# Shaping a nanobody against a DUF2524 family protein

The target is a DUF2524 family protein from Bacillaceae, and the sequence used here may be just one domain of it. Its binding site is mostly helical and mixes charged, polar and hydrophobic side chains.

Target sequence: MPLNHFEHVTEQLAQAKQAVERMQENQTGFAEAQQHVKIAEEALNELIHDPDLNSKTDQKEIQRASDLLRLIVETYQASN

Starting nanobody (VHH): DVQLVESGGGLVQAGGSLRLSCAASGFTVRDASMYWGRQAPGKGREWVSMIFENEGFTAYASSVKGRFTISRDNAKNTLYLQMNNLKPEDTALYYCAKPGGGGLSSEYDSWGQGTQVTVSS

The predicted pose of the binder on its target:
């Protein structure tokens, strides 16, 4: 059974977060982190901008996911 | 209503240390992702450090990694930034912030008024 769309988003955010954390600790893996960040951003944007997906998702959880994405992106940009 | 009040800035000589505080109200610091930013005169805002909710993982801009430490005291609902081995280029208005849920936009973030840090050499 496939993950619902929000579960997919949280999974991609977790992967992006881990990749950025590894990049910052090791000062390597910039391309891997960028790829994960892009994938997570695309997944969240799809959920936010599709009215059917958005209406089926807790708005507080969307807010928290959006805030996490932004912090991950900021960390990547400030570490790269 | 979210309110953030920074304190602890001041004038310090290069190599010195300061600890900034960010007293929060209107939300529980443990349950939020928060960050410190800074703005030097004539420059745009620069992200400095963040702490993730729950597990408390932290991240830092490369310019401050190893010198600055972000932390929180959940009992006091307060965020901290310990700054060691300060350099003149760290001179800036430092502010704490809570994301406002605007995706990649900081337009809806809550920010404090900031506390000035001046590092002389």
């Amino acid at each position: 059974m496939p993950l619902n769309h929000f579960e997919h988003v949280t999974e991609q955010l977790a992967q992006a977060k881990q990749a950025v954390e590894r990049m910052q600790e090791n000062q390597t893996g910039f391309a891997e982190a960028q790829q994960h960040v892009k994938i997570a951003e695309e997944a969240l944007n799809e959920l936010i901008h599709d009215p059917d997906l958005n209406s089926k998702t807790d708005q507080k959880e969307i807010q928290r996911a959006s805030d996490l994405l932004r912090l991950i992106v900021e960390t990547y940009q400030a570490s790269n | 209503d979210v309110q953030l009040v920074e304190s602890g800035g001041g004038l310090v000589q290069a190599g010195g240390s300061l600890r900034l505080s960010c007293a929060a109200s209107g939300f529980t610091v443990r349950d939020a992702s928060m960050y410190w930013g800074r703005q030097a005169p004539g420059k745009g805002r620069e992200w400095v450090s963040m702490i993730f909710e729950n597990e408390g993982f932290t991240a830092y801009a490369s310019s401050v990694k190893g010198r600055f430490t972000i932390s929180r005291d959940n009992a006091k609902n307060t965020l901290y930034l310990q700054m060691n081995n300060l350099k003149p280029e760290d001179t800036a208005l430092y502010y704490c912030a809570k994301p406002g849920g605007g995706g990649l936009s900081s337009e809806y973030d809550s920010w404090g008024q900031g506390t000035q840090v001046t590092v002389s050499s």

All structures and binding outcomes here are computational estimates, and none has been measured. Residues are numbered sequentially along each chain, not by an antibody scheme.

At the start, the binder's CDR2 loop lies against target residues including K17, R64, L68 and L71, while CDR3 meets S66, R70 and their neighbors. Each design is made from the baseline, the best sequence so far, and compared with it.

## The CDR3 contacts around target R70

The first design changes D to P at position 109, in CDR3. As long as this substitution is included, the binder is predicted to fall far short of the baseline. Binder D109 forms a salt bridge with target R70, whereas the variant cannot be placed reliably on the target. Proline both removes the negative charge and constrains the backbone, so either effect could be responsible.

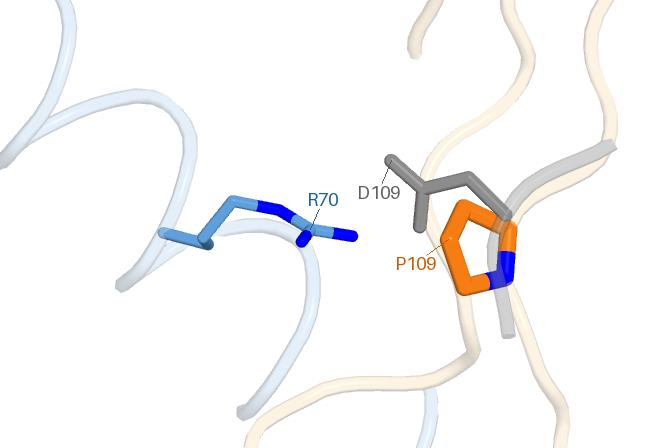
D to P at position 109 near target R70, with the variant laid onto the earlier design's pose, the old side chain in gray, the new one in orange and target residues in blue. In every panel, a dashed line is a polar contact in that particular model; some don't hold up in repeat predictions, and the text doesn't count them.

The next design pairs M to F at position 50, in CDR2, with L to F at position 104, in CDR3. The computed effect on binding is detrimental. In the baseline, binder M50 rests against target L71, and binder L104 sits among target E41, L69, R70 and V73. The rings may fit less well than the side chains they replace, but there is no dependable model of the complex, and this design cannot separate the two substitutions.

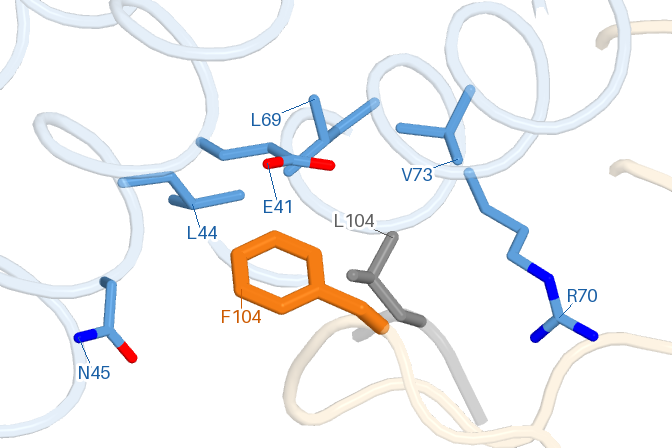
L to F at position 104, with target E41, L44, N45, L69, R70 and V73.

## Where the three loops meet the helical face

Another pairing changes Y to W at position 35, in CDR1, and P to H at position 99, in CDR3. The predicted verdict is much worse binding. Binder Y35 has no consistent target contact in the baseline, while binder P99 touches target D67. Both replacements are larger and might crowd the interface, though the variant's position is too uncertain to show this.

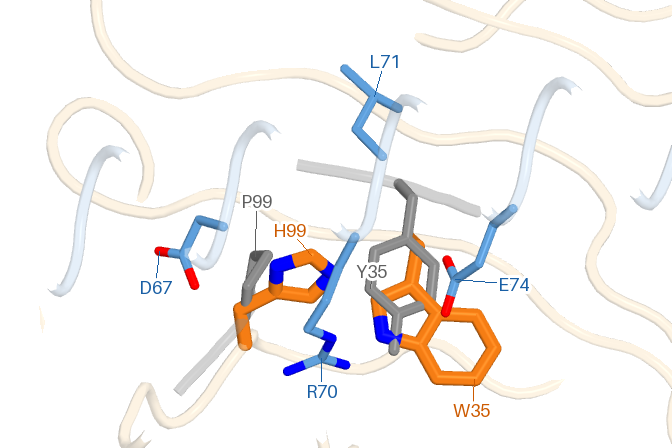
Y to W at position 35 and P to H at position 99, with target D67, R70, L71 and E74.

The following design combines Y to N at position 35 with F to W at position 57, in CDR2. Its modelled grip is about as tight as before. Neither residue at position 35 holds a steady contact, and position 57 trades target K17 and E21 for L68.

CDR3 also rearranges its contacts. Binder P99 moves from target D67 to R70, and binder S106 and Y108 engage that arginine too, while L104 and the D109 salt bridge let go of it. Gains and losses may roughly cancel, and neither substitution is carried forward.

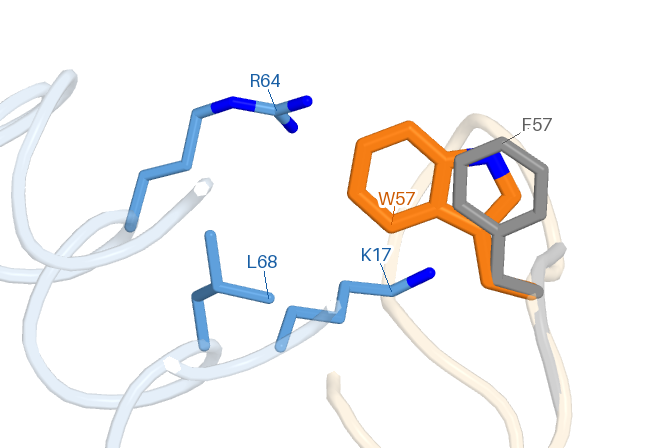
F to W at position 57, with the old binder laid onto the new pose beside target K17, R64 and L68.

Now L to F at position 104 comes alone. With this substitution, the binder is expected to underperform the baseline. Leucine lies against target L69 and V73 and also touches E41 and R70, whose charged tips sit on nonpolar carbon stems. Phenylalanine yields no trustworthy bound structure, which suggests that being hydrophobic is not enough here: shape probably matters too.

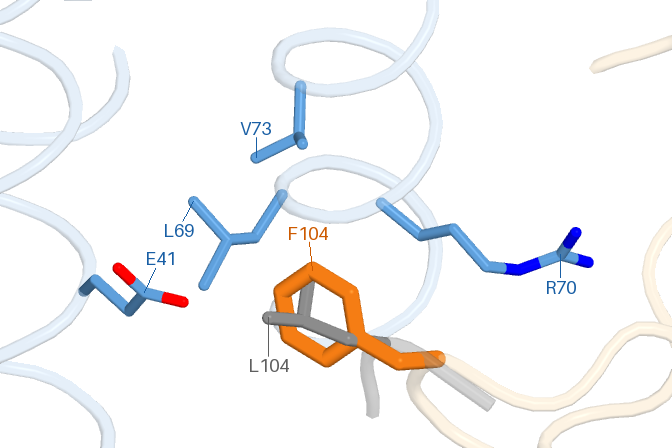
L to F at position 104, among target E41, L69, R70 and V73.

In CDR1, the next design changes S to N at position 33. The effect on predicted binding is unfavorable. Binder S33 has no persistent target contact in this baseline and the variant's placement is uncertain, so the contacts do not explain the loss.

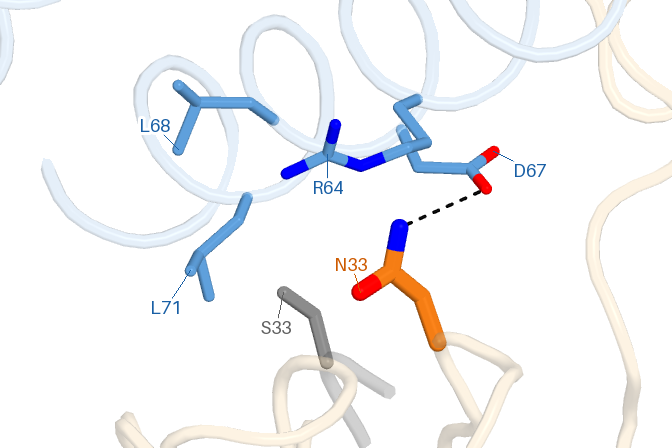
S to N at position 33, with target R64, D67, L68 and L71.

## The surface from target L69 to V73

This design joins M to F at position 50 with L to Y at position 104. The computed verdict is that binding worsens. With no reliable complex, it is unclear what becomes of binder M50's contact with target L71 or of the cluster around binder L104. Tyrosine brings a ring and a hydroxyl to a position where phenylalanine already fares poorly, but position 50 may share the blame.

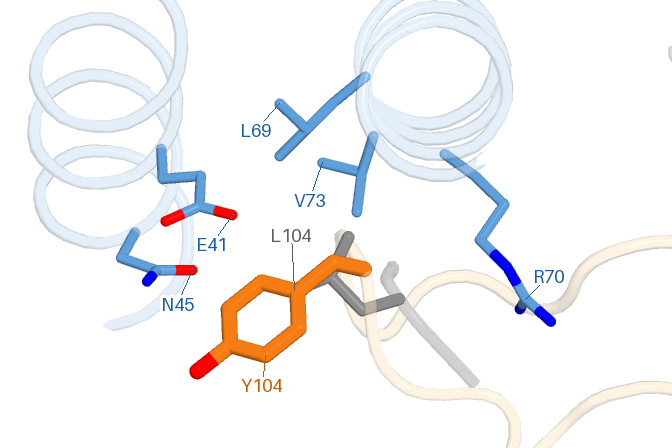
L to Y at position 104, with target E41, N45, L69, R70 and V73.

Next comes M to N at position 50 by itself. This variant's predicted grip is looser than the baseline's, and its binding mode is unresolved. Methionine offers target L71 a long, flexible, nonpolar side chain. Asparagine is shorter and polar, so it probably covers that leucine less well.

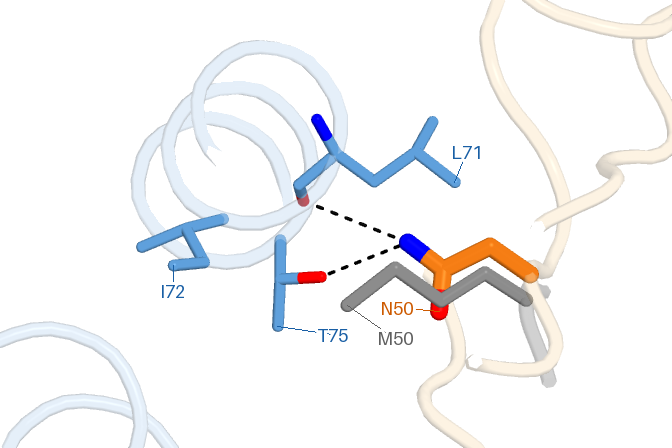
M to N at position 50, with target L71, I72 and T75.

## The aspartates of CDR3 and CDR1

The next design changes D to N at position 109. As long as it carries this substitution, the binder is expected to trail the baseline by a wide margin, and no convincing complex emerges. Asparagine has nearly the shape of aspartate but cannot form the salt bridge to target R70. This is a cleaner test than proline, and it points to the charge as the important feature.

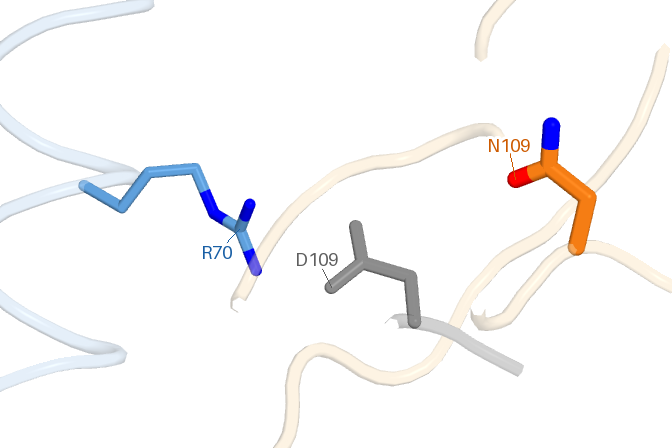
D to N at position 109 near target R70, with the variant laid onto the earlier design's pose.

Another design changes D to Q at position 31, in CDR1. Its modelled effect on binding is detrimental. Binder D31 has no regular partner on the target and the variant cannot be positioned with confidence, leaving the result unexplained.

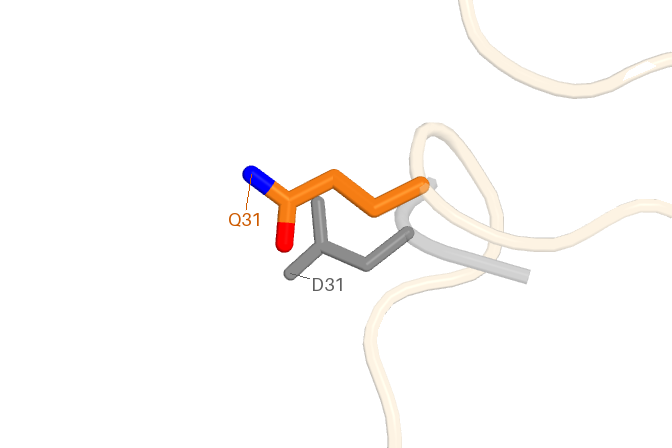
D to Q at position 31, with no target residue close enough to be drawn.

## The middle of CDR3

Back in CDR3, a design changes L to H at position 104. The predicted verdict is weaker binding. Histidine puts a polar ring where leucine meets target L69 and V73, and the resulting pose is uncertain. Taken with phenylalanine, it suggests that this spot prefers a branched aliphatic side chain to a flat ring.

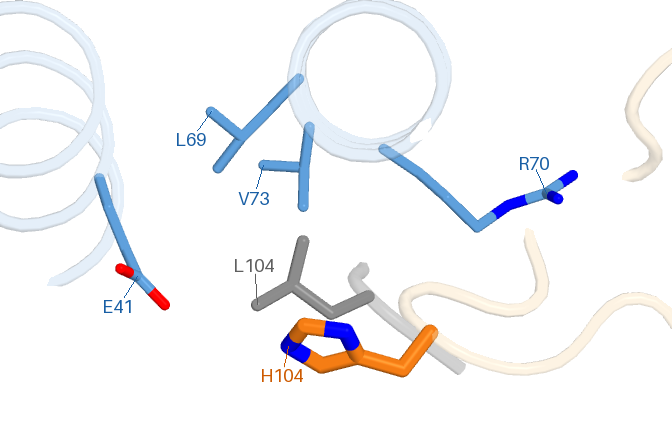
L to H at position 104, among target E41, L69, R70 and V73.

The following design combines F to W at position 57 with G to L at position 103. Its computed grip is tighter than before. Binder G103 offers only a backbone hydrogen bond to target S66, whereas leucine lays a side chain across target L44, N45, I48 and S66. Binder W57 keeps the contact with target K17 and exchanges E21 for L68. Elsewhere, binder S62 gains a hydrogen bond to target S79, and binder P99 leaves target D67.

Covering the target's hydrophobic L44 and I48 is a plausible source of the gain, although no design isolates it. Both substitutions enter the new baseline.

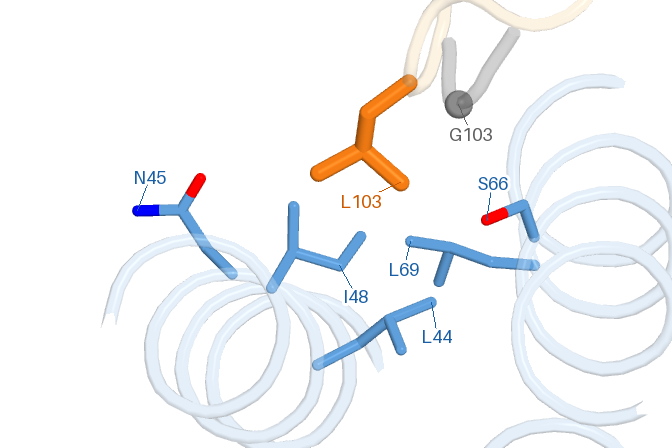
G to L at position 103, with target L44, N45, I48, S66 and L69.

## Around target S66, D67 and L68

In CDR2, the next design changes F to V at position 52. With valine included, the binder is predicted to outbind the baseline. Phenylalanine touches target R64, D67 and L68, while valine gives up R64 and reaches L71.

Binder Y35 now leans on target R70 and hydrogen bonds to it, and binder M50 meets target D67. A close approach of like charges between binder E53 and target D67 disappears, as does a salt bridge from binder E55 to target R64. The smaller residue may let its neighbors settle more favorably overall. V52 is carried forward.

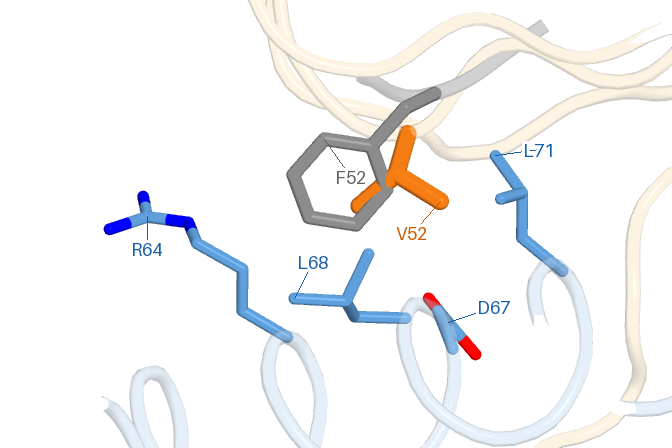
F to V at position 52, with target R64, D67, L68 and L71.

From that baseline, a design changes V to Y at position 52. The predicted effect is strongly detrimental. Tyrosine keeps target L68 but loses D67 and L71, and the binder shifts. CDR3 picks up contacts with target Q63 and S66, but the baseline's hydrogen bonds from binder S33 to target D67 and from binder Y35 to target R70 are lost. The large, polar-tipped ring seems to disturb the fit of neighboring CDR1.

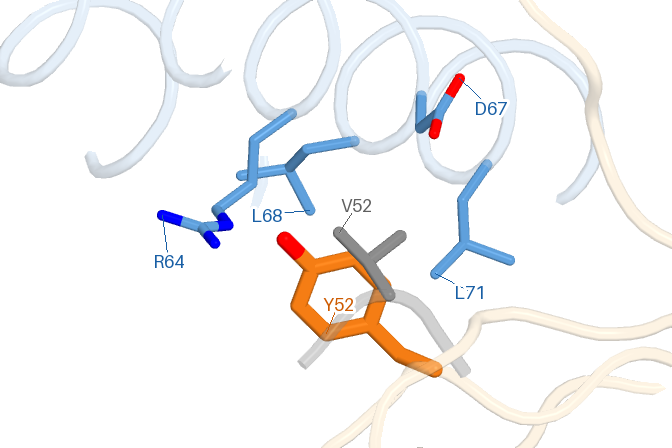
V to Y at position 52, with target R64, D67, L68 and L71.

The next design pairs L to F at position 103 with D to T at position 109. The computed verdict is far weaker binding, with no credible bound arrangement. Threonine cannot replace the salt bridge to target R70, which could be enough to account for the drop. Whether phenylalanine could stand in for leucine against target L44, I48 and S66 remains open.

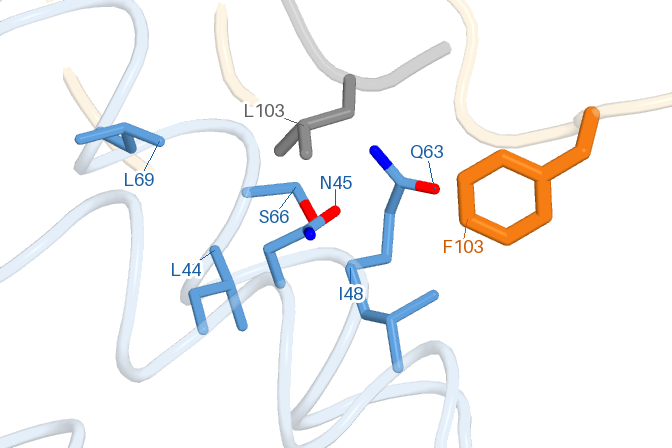
L to F at position 103, with the variant laid onto the earlier design's pose beside target L44, N45, I48, Q63, S66 and L69.

Another design changes S to R at position 33. Its modelled grip is much looser than before. In this baseline, binder S33 sits against target D67 and hydrogen bonds to it. Arginine might seem a natural partner for an aspartate, yet the variant has no well-defined pose. Since asparagine also does worse than serine, limited room is a likely reason.

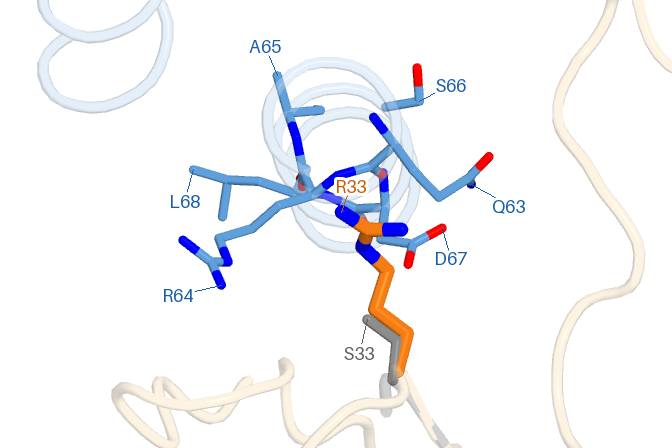
S to R at position 33, with the variant laid onto the earlier design's pose beside target Q63 through L68.

Next comes V to T at position 52. With this substitution in place, the binder is expected to perform far below the baseline. Threonine only grazes target L71, where valine contacts D67, L68 and L71. Binder Y35 loses target R70 and binder L103 loses target S66, although binder W57 gains target E21 and I72. Threonine is about valine's size, with a hydroxyl in place of a methyl group, so the position appears to need nonpolar character as well as compactness.

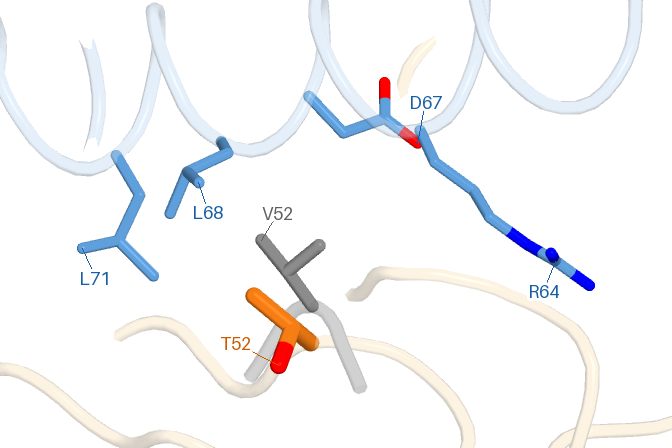
V to T at position 52, with target R64, D67, L68 and L71.

## The flanks of CDR2

This design changes W to F at position 57, restoring the starting residue. The computed effect on binding is favorable, and it becomes the baseline. Tryptophan touches target A14, K17 and L68, while phenylalanine touches only K17, so the contacts do not explain the gain. The result does suggest that L103 accounts for the improvement when it arrives together with W57.

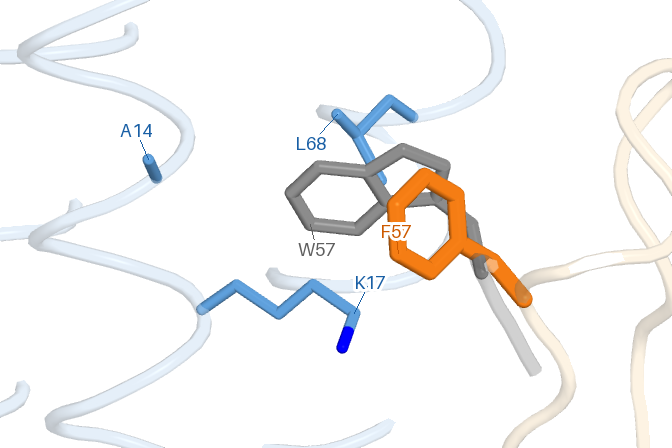
W to F at position 57, with target A14, K17 and L68.

On the other flank, a design changes M to F at position 50 alone. The predicted verdict is much poorer binding. Methionine now spans target D67, R70 and L71, and phenylalanine loses D67. Binder A59 also leaves target T75, and binder S62 trades its backbone hydrogen bond with target A78 for a hydrogen bond to S79. A rigid ring probably cannot follow this surface as methionine does.

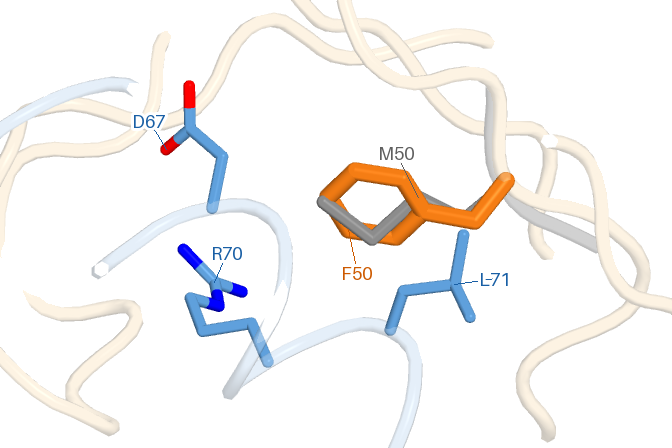
M to F at position 50, with target D67, R70 and L71.

## What this target wants from a binder

The best design differs from the start by F to V at position 52 and G to L at position 103. It is predicted to bind far better than the start, and its interface is modelled with confidence.

Final sequence: DVQLVESGGGLVQAGGSLRLSCAASGFTVRDASMYWGRQAPGKGREWVSMIVENEGFTAYASSVKGRFTISRDNAKNTLYLQMNNLKPEDTALYYCAKPGGGLLSSEYDSWGQGTQVTVSS

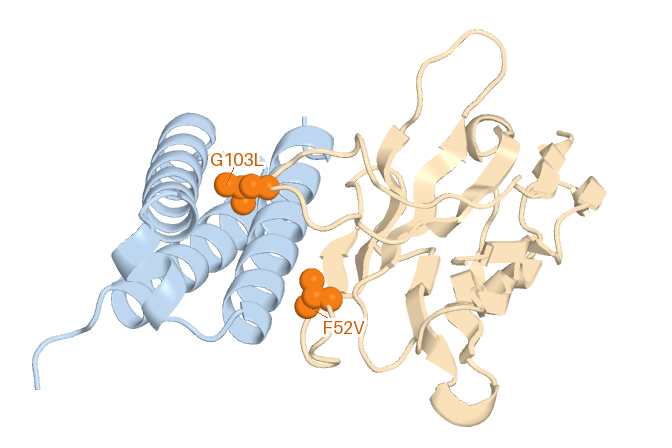
The whole final complex, with the target in pale blue, the binder in pale orange and the side chains that differ from the start as orange spheres.

The predictions favor nonpolar side chains without rings at the heart of the interface. In CDR2, that means flexible M50 and compact V52 against target D67 and L71. In CDR3, it means L103 over target L44 and I48, and L104 beside target L69 and V73. At binder position 57, phenylalanine against target K17 is preferred to tryptophan.

Among polar contacts, the predictions favor a negative charge at binder position 109 for target R70 and a small serine at position 33 for target D67. The final model also has binder Y35 hydrogen bonding to target R70, binder E53 forming a salt bridge with target R64, and the framework engaging target Q24, E74, T75 and A78, though no design tests these contacts individually.

The changes to avoid, by these predictions, are rings at binder positions 50, 52 and 104, polar replacements at 50 and 52, larger side chains at 33, and loss of the charge at 109.